Nanobody recognition of a bacterial DUF4160 protein

The target is a bacterial protein containing a DUF4160 domain, and the sequence used here may represent just one domain of it. The site is a surface of beta strands and adjoining loops, with a mixture of aromatic, aliphatic and charged side chains. The binder is a nanobody, whose three variable loops, CDR1, CDR2 and CDR3, stand on a supporting framework. All structures and binding effects described here are a model's predictions, not experimental findings.

Target sequence: MSPTVFRDGEFRFFFFSREESRPHIHVSHPDGEAKFWLSPTVELARNIGLSSQRIKEAERLVETRQQEIIDAWNNHFCG

Starting nanobody: QVQLVESGGGLVQAGGSLRLSCTASGRTVSNYDFAWFRQAPGKEREFLATVDWSGGRTYYMDSVKGRFTISRDKGKNTVYLQMDSLKPEDTAVYYCTASEEGKPYEDYWGQGTQVTVSS

This is the structural model for those sequences.
């Protein structure tokens, strides 16, 4: 199951699974899908199809809400 | 460098099924996520589904959820798209794509395979 953490416009930000211990978040968009690491800093880990502009938009949203997302990660996986 | 080759496209009647295949060759692809996209004439390219490097995690856009299934052969560099309950609006060129962790601007694309769904 891929719970949605939040949405903004056509972006959907969600957690995939915890097979990797490093906190991360996925984003989907009609144009593609990407993965960002959340710590120690927000960093693009993977991208399929998103343009540089879409990536910058998604990255800004993750950076703006970074602590909220980390808290959600910890609540979801560390509980 | 990674090369992706799609196959399995063709003409099918509405309500029918097709299975697309995508084979990756070139450098080691053990850490690649794969995805399927499509593009109909005069429309923007549309992301459909992705499967992670392990083959165990998949994600689908709402437009195809429940009708399409993405999967991956762990022993081979092959990704599949099973398309059921096809509709005329599924007519498009279907593309397989791949991306590697740590190289987010070096995604790879196949040349595409045509799927045509007639009424």
């Amino acid at each position: 199951m891929s719970p949605t953490v939040f949405r903004d416009g056509e972006f959907r930000f969600f957690f995939f699974s915890r097979e990797e211990s490093r906190p991360h978040i996925h984003v989907s968009h009609p144009d593609g899908e990407a993965k960002f690491w959340l710590s120690p800093t927000v960093e693009l880990a993977r991208n399929i199809g998103l343009s540089s502009q879409r990536i910058k938009e998604a990255e800004r949203l993750v950076e703006t809400r970074q602590q909220e997302i980390i808290d959600a990660w910890n609540n979801h996986f560390c509980g | 460098q990674v090369q992706l080759v799609e196959s399995g496209g063709g003409l099918v009647q509405a309500g029918g099924s097709l299975r697309l295949s995508c084979t990756a060759s070139g450098r080691t692809v053990s850490n690649y996520d794969f995805a399927w996209f499509r593009q109909a004439p005069g429309k923007e390219r549309e992301f459909l589904a992705t499967v992670d490097w392990s083959g165990g995690r998949t994600y689908y856009m709402d437009s195809v959820k429940g009708r399409f299934t993405i999967s991956r052969d762990k022993g081979k560099n092959t990704v599949y798209l099973q398309m059921d309950s096809l509709k005329p609006e599924d007519t498009a060129v279907y593309y397989c794509t791949a991306s590697e962790e740590g190289k987010p601007y070096e995604d790879y694309w196949g040349q595409g395979t045509q799927v045509t769904v007639s009424s």

Numbering is sequential along each chain and follows no antibody scheme. Replacements are always in the nanobody, and the residues they touch are the target's. Each variant is built on the best design so far and compared with it.

The first variant has threonine in place of Ser99 and glycine in place of Glu100, both in CDR3. Ser99 lies against the target's Ile48 and makes a backbone hydrogen bond to Arg46, while Glu100 only grazes Ala45 and Arg46. The variant is predicted to bind more weakly, and no reliable bound arrangement emerges. A branched side chain may crowd position 99, or glycine may loosen the loop.

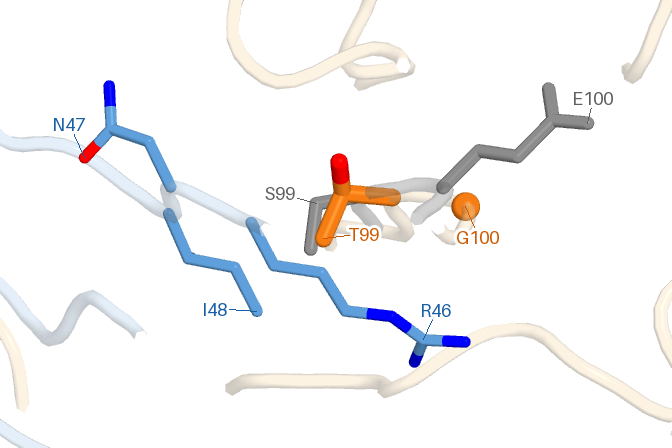
Threonine in place of Ser99 and glycine in place of Glu100 near Arg46, Asn47 and Ile48, with old side chains gray, new ones orange and target residues blue. These views use one predicted model apiece and draw its polar contacts as dashes; the text goes by what most predictions agree on, which may be fewer bonds.

In CDR1, glutamine in place of Tyr32 and valine in place of Phe34 remove rings that only brush the target's Arg46 and Ile48, respectively. The modelled interface deteriorates. The new residues are just as peripheral, but the nanobody's Tyr59 loses contact with Phe16. The rings may help support the nanobody's own shape.

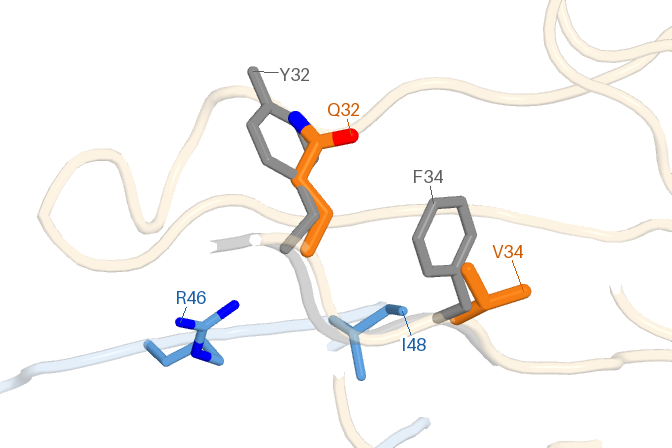
Glutamine in place of Tyr32 and valine in place of Phe34, with target Arg46 and Ile48.

Alanine in place of Asp33, also in CDR1, removes a side chain that rests on the target's Arg46 and forms a salt bridge with it. This is predicted to strengthen binding, and the variant becomes the best design so far. Alanine still rests on Arg46, although the salt bridge goes, as do backbone hydrogen bonds from the nanobody's Asn31, Ser99 and Pro104. The contacts do not explain the gain; perhaps burying the aspartate costs more than its pairing repays.

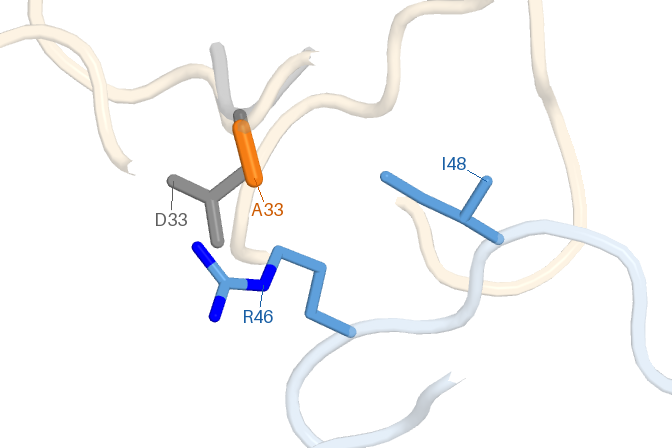
Alanine in place of Asp33, with target Arg46 and Ile48.

Aspartate in place of Glu100 and tyrosine in place of Lys103 alter CDR3 residues that lie at the fringe of the target's Ala45. By the model, this variant is far less likely to bind, and it has no dependable placement on the target. So little direct contact is at stake that a change in loop shape is a plausible cause.

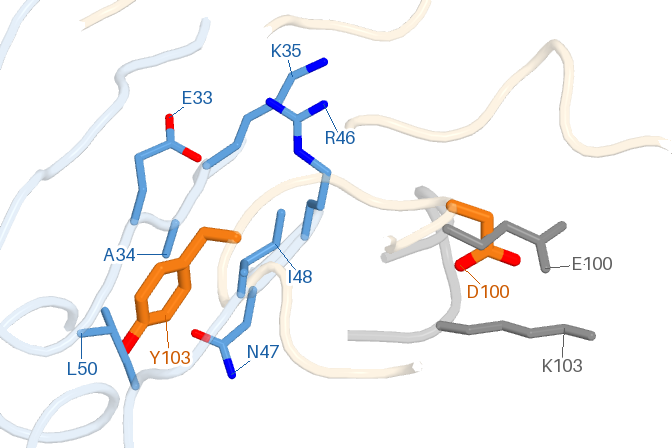
Aspartate in place of Glu100 and tyrosine in place of Lys103, overlaid on the earlier complex near target Lys35, Arg46, Asn47 and Ile48.

Lysine in place of Ser99 lengthens a residue that now sits against the target's Arg46 and Ile48 and hydrogen bonds to the backbone of Asn47. Predicted binding is much weaker, with no reliable docking. A long, positive side chain probably fits poorly in this close space beside an arginine.

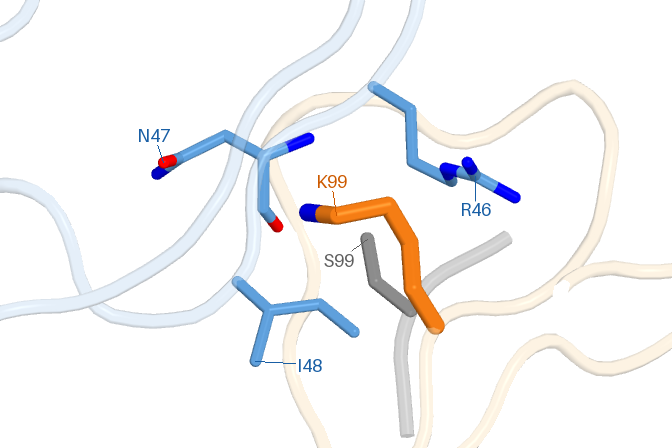
Lysine in place of Ser99, overlaid on the earlier complex with target Arg46, Asn47 and Ile48.

Another variant combines glycine in place of Tyr59, in CDR2, with isoleucine in place of Asp107, in CDR3. Tyr59 lies across the target's Arg12, Phe14, Phe16 and Ser28, with hydrogen bonds to Arg12 and Ser28, whereas Asp107 skims Asn47, Ile48 and Gly49. The pair is predicted to weaken binding. Glycine keeps none of the ring's contacts, and isoleucine stays marginal. New salt bridges, from the nanobody's Asp52 to Arg46 and its Arg57 to Glu33, apparently cannot compensate. The missing ring is the likelier cause, though it is not tested alone.

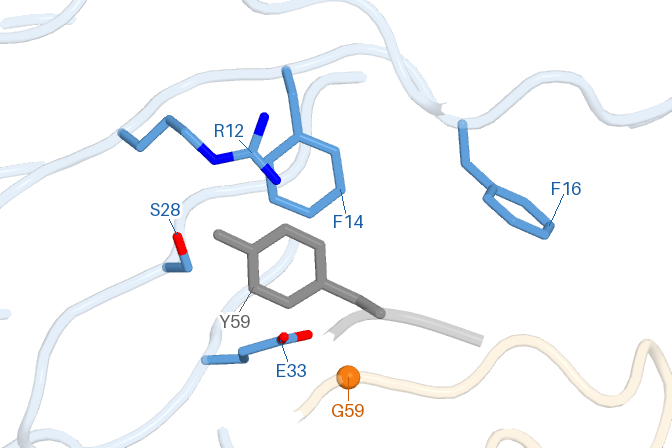
Glycine in place of Tyr59, with target Arg12, Phe14, Phe16, Ser28 and Glu33.

Serine in place of Thr58, a CDR2 residue in faint contact with the target's Ser2 and Phe16, comes with aspartate in place of Ser99, beside Arg46, Asn47 and Ile48. The variant is predicted to bind more weakly. Asp99 gains a salt bridge with Arg46 but lacks the hydrogen bond to Asn47, and the nanobody's Ala35 parts from Ile48. A charge may be awkward to bury next to that hydrophobic side chain, even with a partner available.

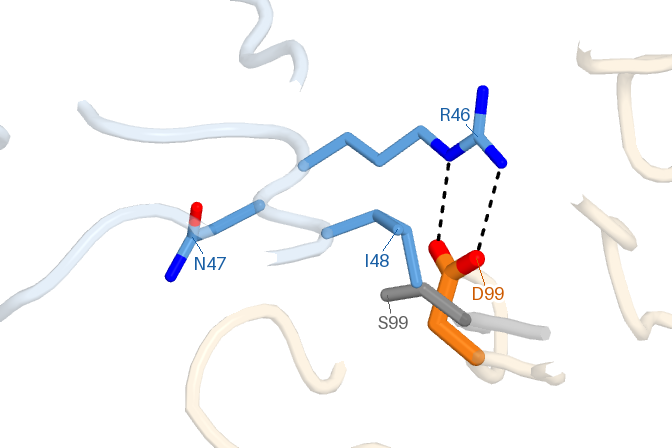
Aspartate in place of Ser99, with target Arg46, Asn47 and Ile48.

Aspartate in place of Arg57 reverses the charge of a CDR2 residue lying on the target's Phe16 and Ser17. With it comes alanine in place of Ser99, again at Arg46, Asn47 and Ile48. The modelled interface improves, and both replacements are carried forward. Asp57 contacts Phe16 and Arg18, and hydrogen bonds to the Ser17 side chain and the backbone of Ser17 and Arg18. Ala99 stays against Ile48, and the nanobody's Asp52 is no longer close to the like charge of Glu19. A carboxylate suits a loop's exposed amide groups and a methyl suits isoleucine, so either replacement could contribute.

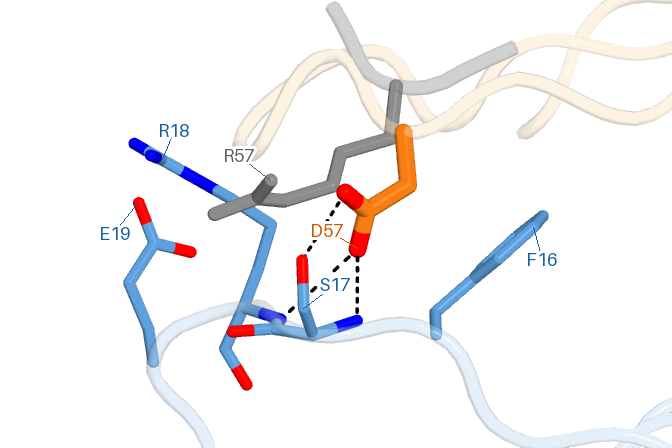
Aspartate in place of Arg57, with target Phe16, Ser17, Arg18 and Glu19.

Proline in place of Phe34, at the margin of the target's Ile48, is paired with lysine in place of Thr50, a CDR2 residue resting on Glu33. By the model, binding becomes less likely. Lys50 forms a salt bridge with Glu33, hydrogen bonds to His26 and reaches Phe16, but also approaches the positive Arg46. Pro34 makes no lasting contact, and the nanobody loses its Ala35 contact with Ile48 and its Asp57 hydrogen bond to the Ser17 side chain. Charge repulsion or a backbone distorted by proline could outweigh the gains.

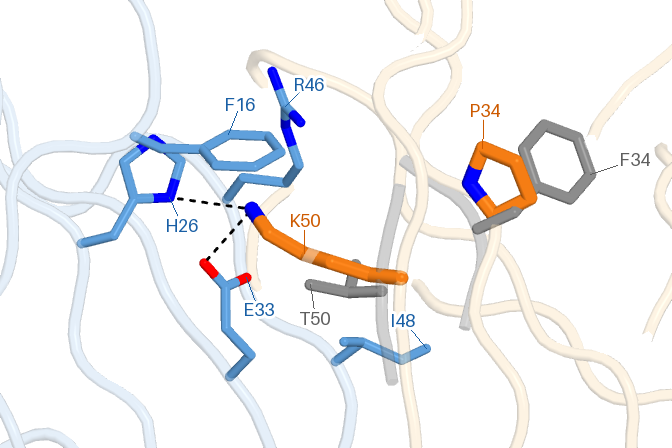
Lysine in place of Thr50 and proline in place of Phe34, with target Phe16, His26, Glu33, Arg46 and Ile48.

Glutamate in place of Asp57 extends the side chain that touches the target's Phe16 and hydrogen bonds to Ser17 and Arg18. Predicted binding is about the same, so aspartate stays. Glutamate retains the Phe16 contact without the hydrogen bonds, which suggests that those bonds are dispensable.

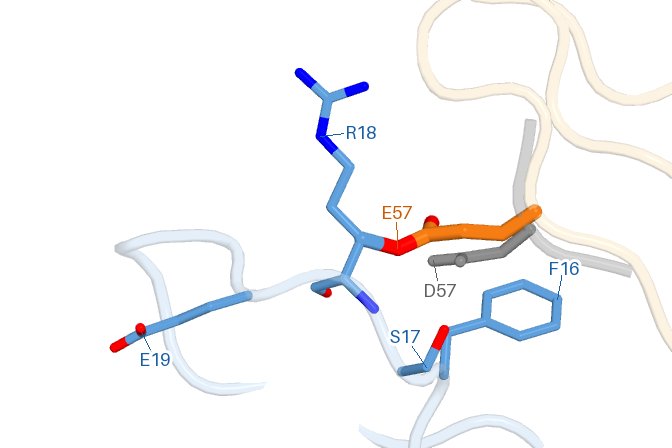
Glutamate in place of Asp57, with target Phe16, Ser17, Arg18 and Glu19.

Histidine in place of Tyr59 changes the ring that covers the target's Arg12, Phe14, Phe16 and Ser28. The model finds little difference in binding, and tyrosine is retained. Histidine covers the same residues and also hydrogen bonds to Arg12 and Ser28. A flat ring with a polar edge seems to be what this patch needs.

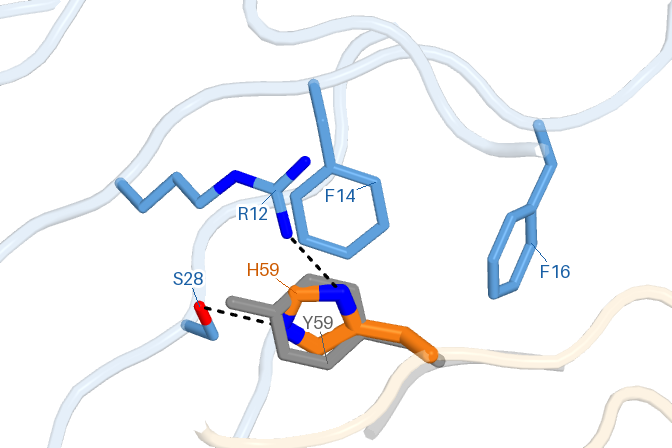
Histidine in place of Tyr59, with target Arg12, Phe14, Phe16 and Ser28.

Tryptophan in place of Asp52 enlarges a CDR2 residue that now contacts the target's Phe16 and forms a salt bridge with Arg46. It is joined by isoleucine in place of Glu100, on the edge of Ala45. Together they are predicted to weaken binding. Tryptophan lies against Phe16 and His26 without the salt bridge, and the nanobody's Thr50 loses Glu33. The large ring may displace its neighbors, though an effect of isoleucine on CDR3 cannot be excluded.

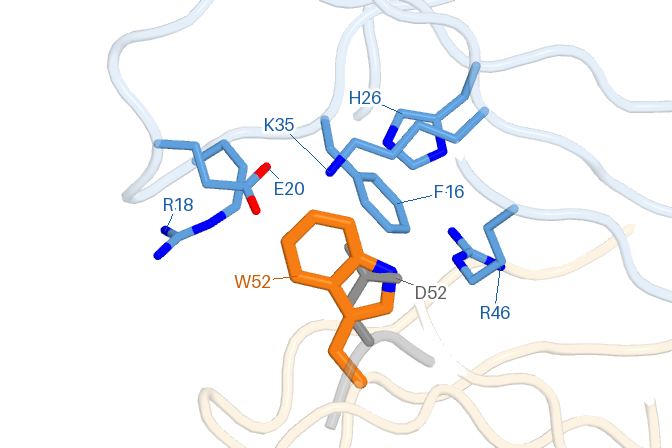
Tryptophan in place of Asp52, with target Phe16, His26 and Arg46 among the residues drawn.

Lysine in place of Glu101 reverses a charge in CDR3. The glutamate forms a salt bridge with the target's Lys35 and rests on Trp37 and Ala45, though it is also near the negative Glu20. The modelled interface deteriorates sharply. Lysine makes only glancing contact with Glu20, Trp37 and Ala45. The pairing with Lys35 and the close fit appear to matter much more than any repulsion from Glu20.

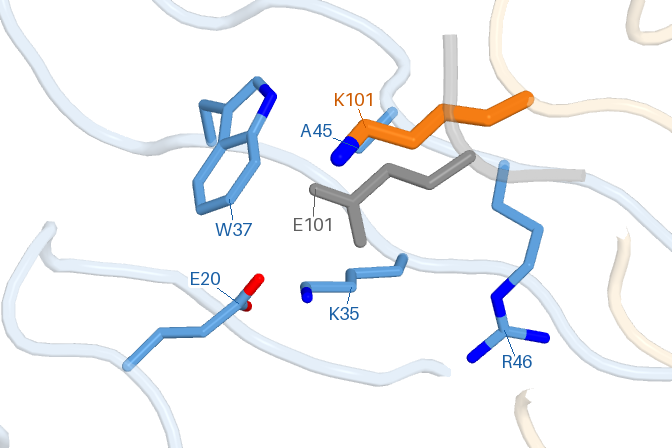
Lysine in place of Glu101, with target Glu20, Lys35, Trp37, Ala45 and Arg46.

Nearby, lysine in place of Glu100 accompanies leucine in place of Pro104. The glutamate grazes the target's Ala45, and the proline sits on Leu44. Predicted binding hardly changes, and neither replacement is kept. Leucine preserves the hydrophobic contact with Leu44 and reaches Arg46, while lysine remains peripheral. The negative charge at position 100 thus seems unnecessary.

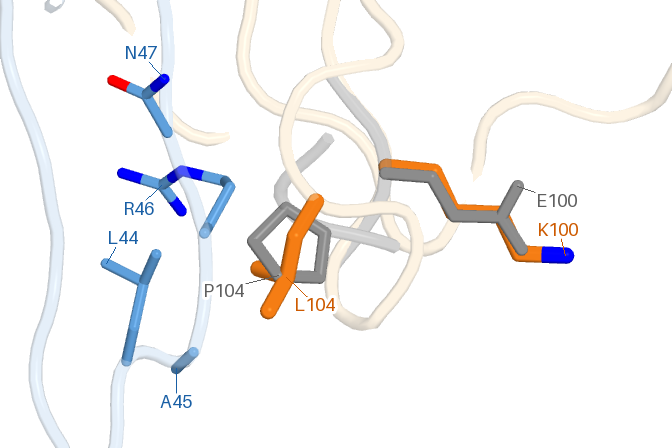
Leucine in place of Pro104 and lysine in place of Glu100, with target Leu44, Ala45, Arg46 and Asn47.

Phenylalanine in place of Tyr32, which now has no persistent target contact, comes with arginine in place of Gly55, a CDR2 residue just within reach of Arg18 and Glu19. The variant is about as likely to bind, by the model, and is set aside. Phe32 stays clear of the target. Arg55 lies along Glu19 and Glu20 and forms a salt bridge with Glu20, but its nearness to Lys35 may cancel the benefit.

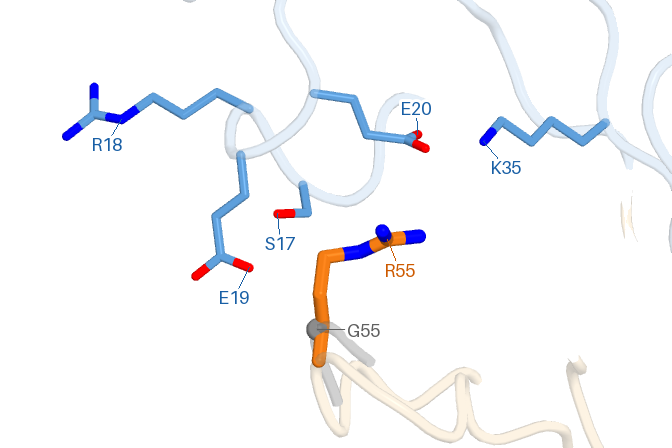
Arginine in place of Gly55, with target Ser17, Arg18, Glu19, Glu20 and Lys35.

Isoleucine in place of Thr58 and phenylalanine in place of Lys103 affect residues with only light contacts, the former with the target's Ser2 and Phe16, the latter with Ala45. This variant is predicted to bind more weakly. Both new side chains remain on the periphery, and the nanobody's Glu101 loses Ala45. These small differences offer no clear explanation.

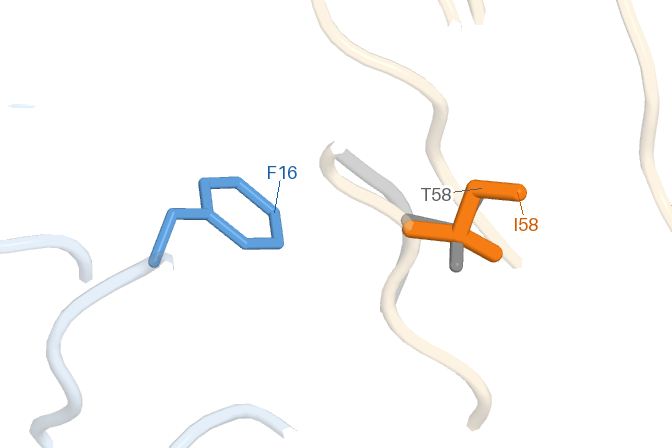
Isoleucine in place of Thr58, with target Phe16.

Tyrosine in place of Gly55, near the target's Arg18 and Glu19, is combined with glutamate in place of Asp107, which skims Asn47, Ile48 and Gly49. The variant is predicted to bind more tightly and becomes the best design so far, although the nanobody's Glu101 loses Ala45 here too. Tyr55 settles against Glu20, adding contact without bringing a positive charge toward Lys35. The longer Glu107 reaches the backbone of Gly49 with a hydrogen bond. Their contributions cannot be separated.

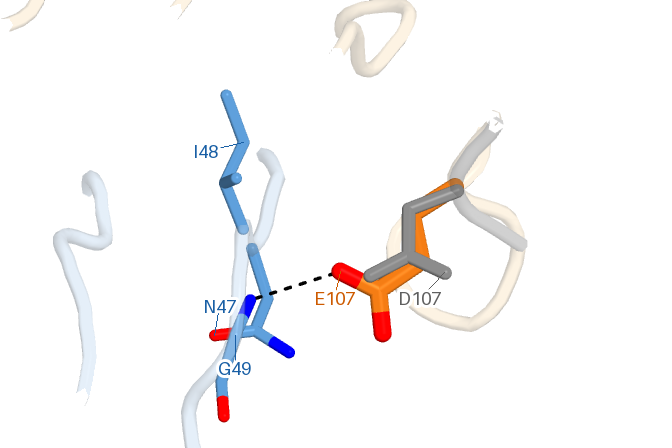
Glutamate in place of Asp107, with target Asn47, Ile48 and Gly49.

Serine in place of Asp52 changes a residue that by now only brushes the target's Phe16. Predicted binding is essentially unchanged, and aspartate remains. Serine makes no steady contact, while the nanobody's Glu101 lies closer against Lys35. Position 52 appears to contribute little directly in this design.

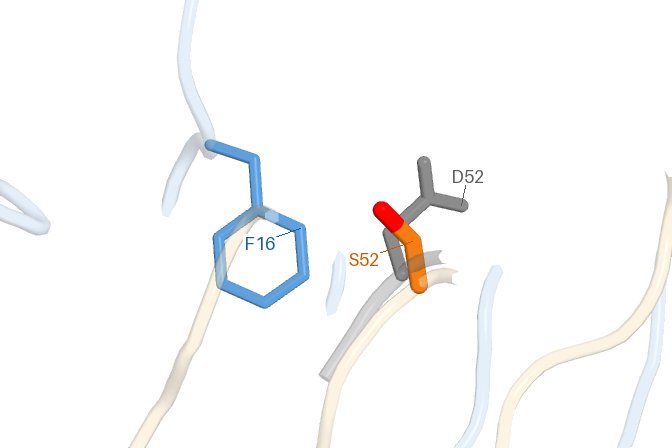
Serine in place of Asp52, with target Phe16.

The best design overall carries Ala33, Tyr55, Asp57, Ala99 and Glu107. It is predicted to bind far more tightly than the starting nanobody, and its interface is modelled with confidence.

Final nanobody: QVQLVESGGGLVQAGGSLRLSCTASGRTVSNYAFAWFRQAPGKEREFLATVDWSYGDTYYMDSVKGRFTISRDKGKNTVYLQMDSLKPEDTAVYYCTAAEEGKPYEEYWGQGTQVTVSS

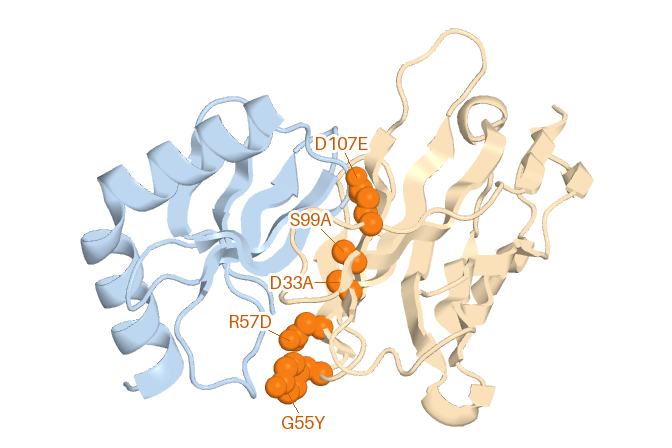
The whole final complex, with the target pale blue, the nanobody pale orange and the side chains that differ from the start as orange spheres.

The predictions favor small, uncharged nanobody residues against the target's Arg46 and Ile48, as with alanine at positions 33, 35 and 99. They favor tyrosine or histidine at 59, over Arg12, Phe14, Phe16 and Ser28, and glutamate at 101, beside Lys35 and Trp37. An acidic residue at 57 suits the loop around Phe16, and tyrosine at 55 together with glutamate at 107 extends the interface to Glu20 and Gly49. Other modelled contacts are left largely untested: the framework's Phe37 and Phe47 cover the target's Gly32, the backbone of Gly102 bonds to Ala45, and Pro104 and Tyr105 cover Leu44.

The clearest things to avoid, by the model, are lysine at 99 or 101. Variants that remove the ring at 34 or 59, or place one at 52 or 103, also fare poorly, though each carries a second replacement. On this surface of mixed charges, an added salt bridge is no assurance of tighter predicted binding, and a side chain's fit among its neighbors appears to count for more.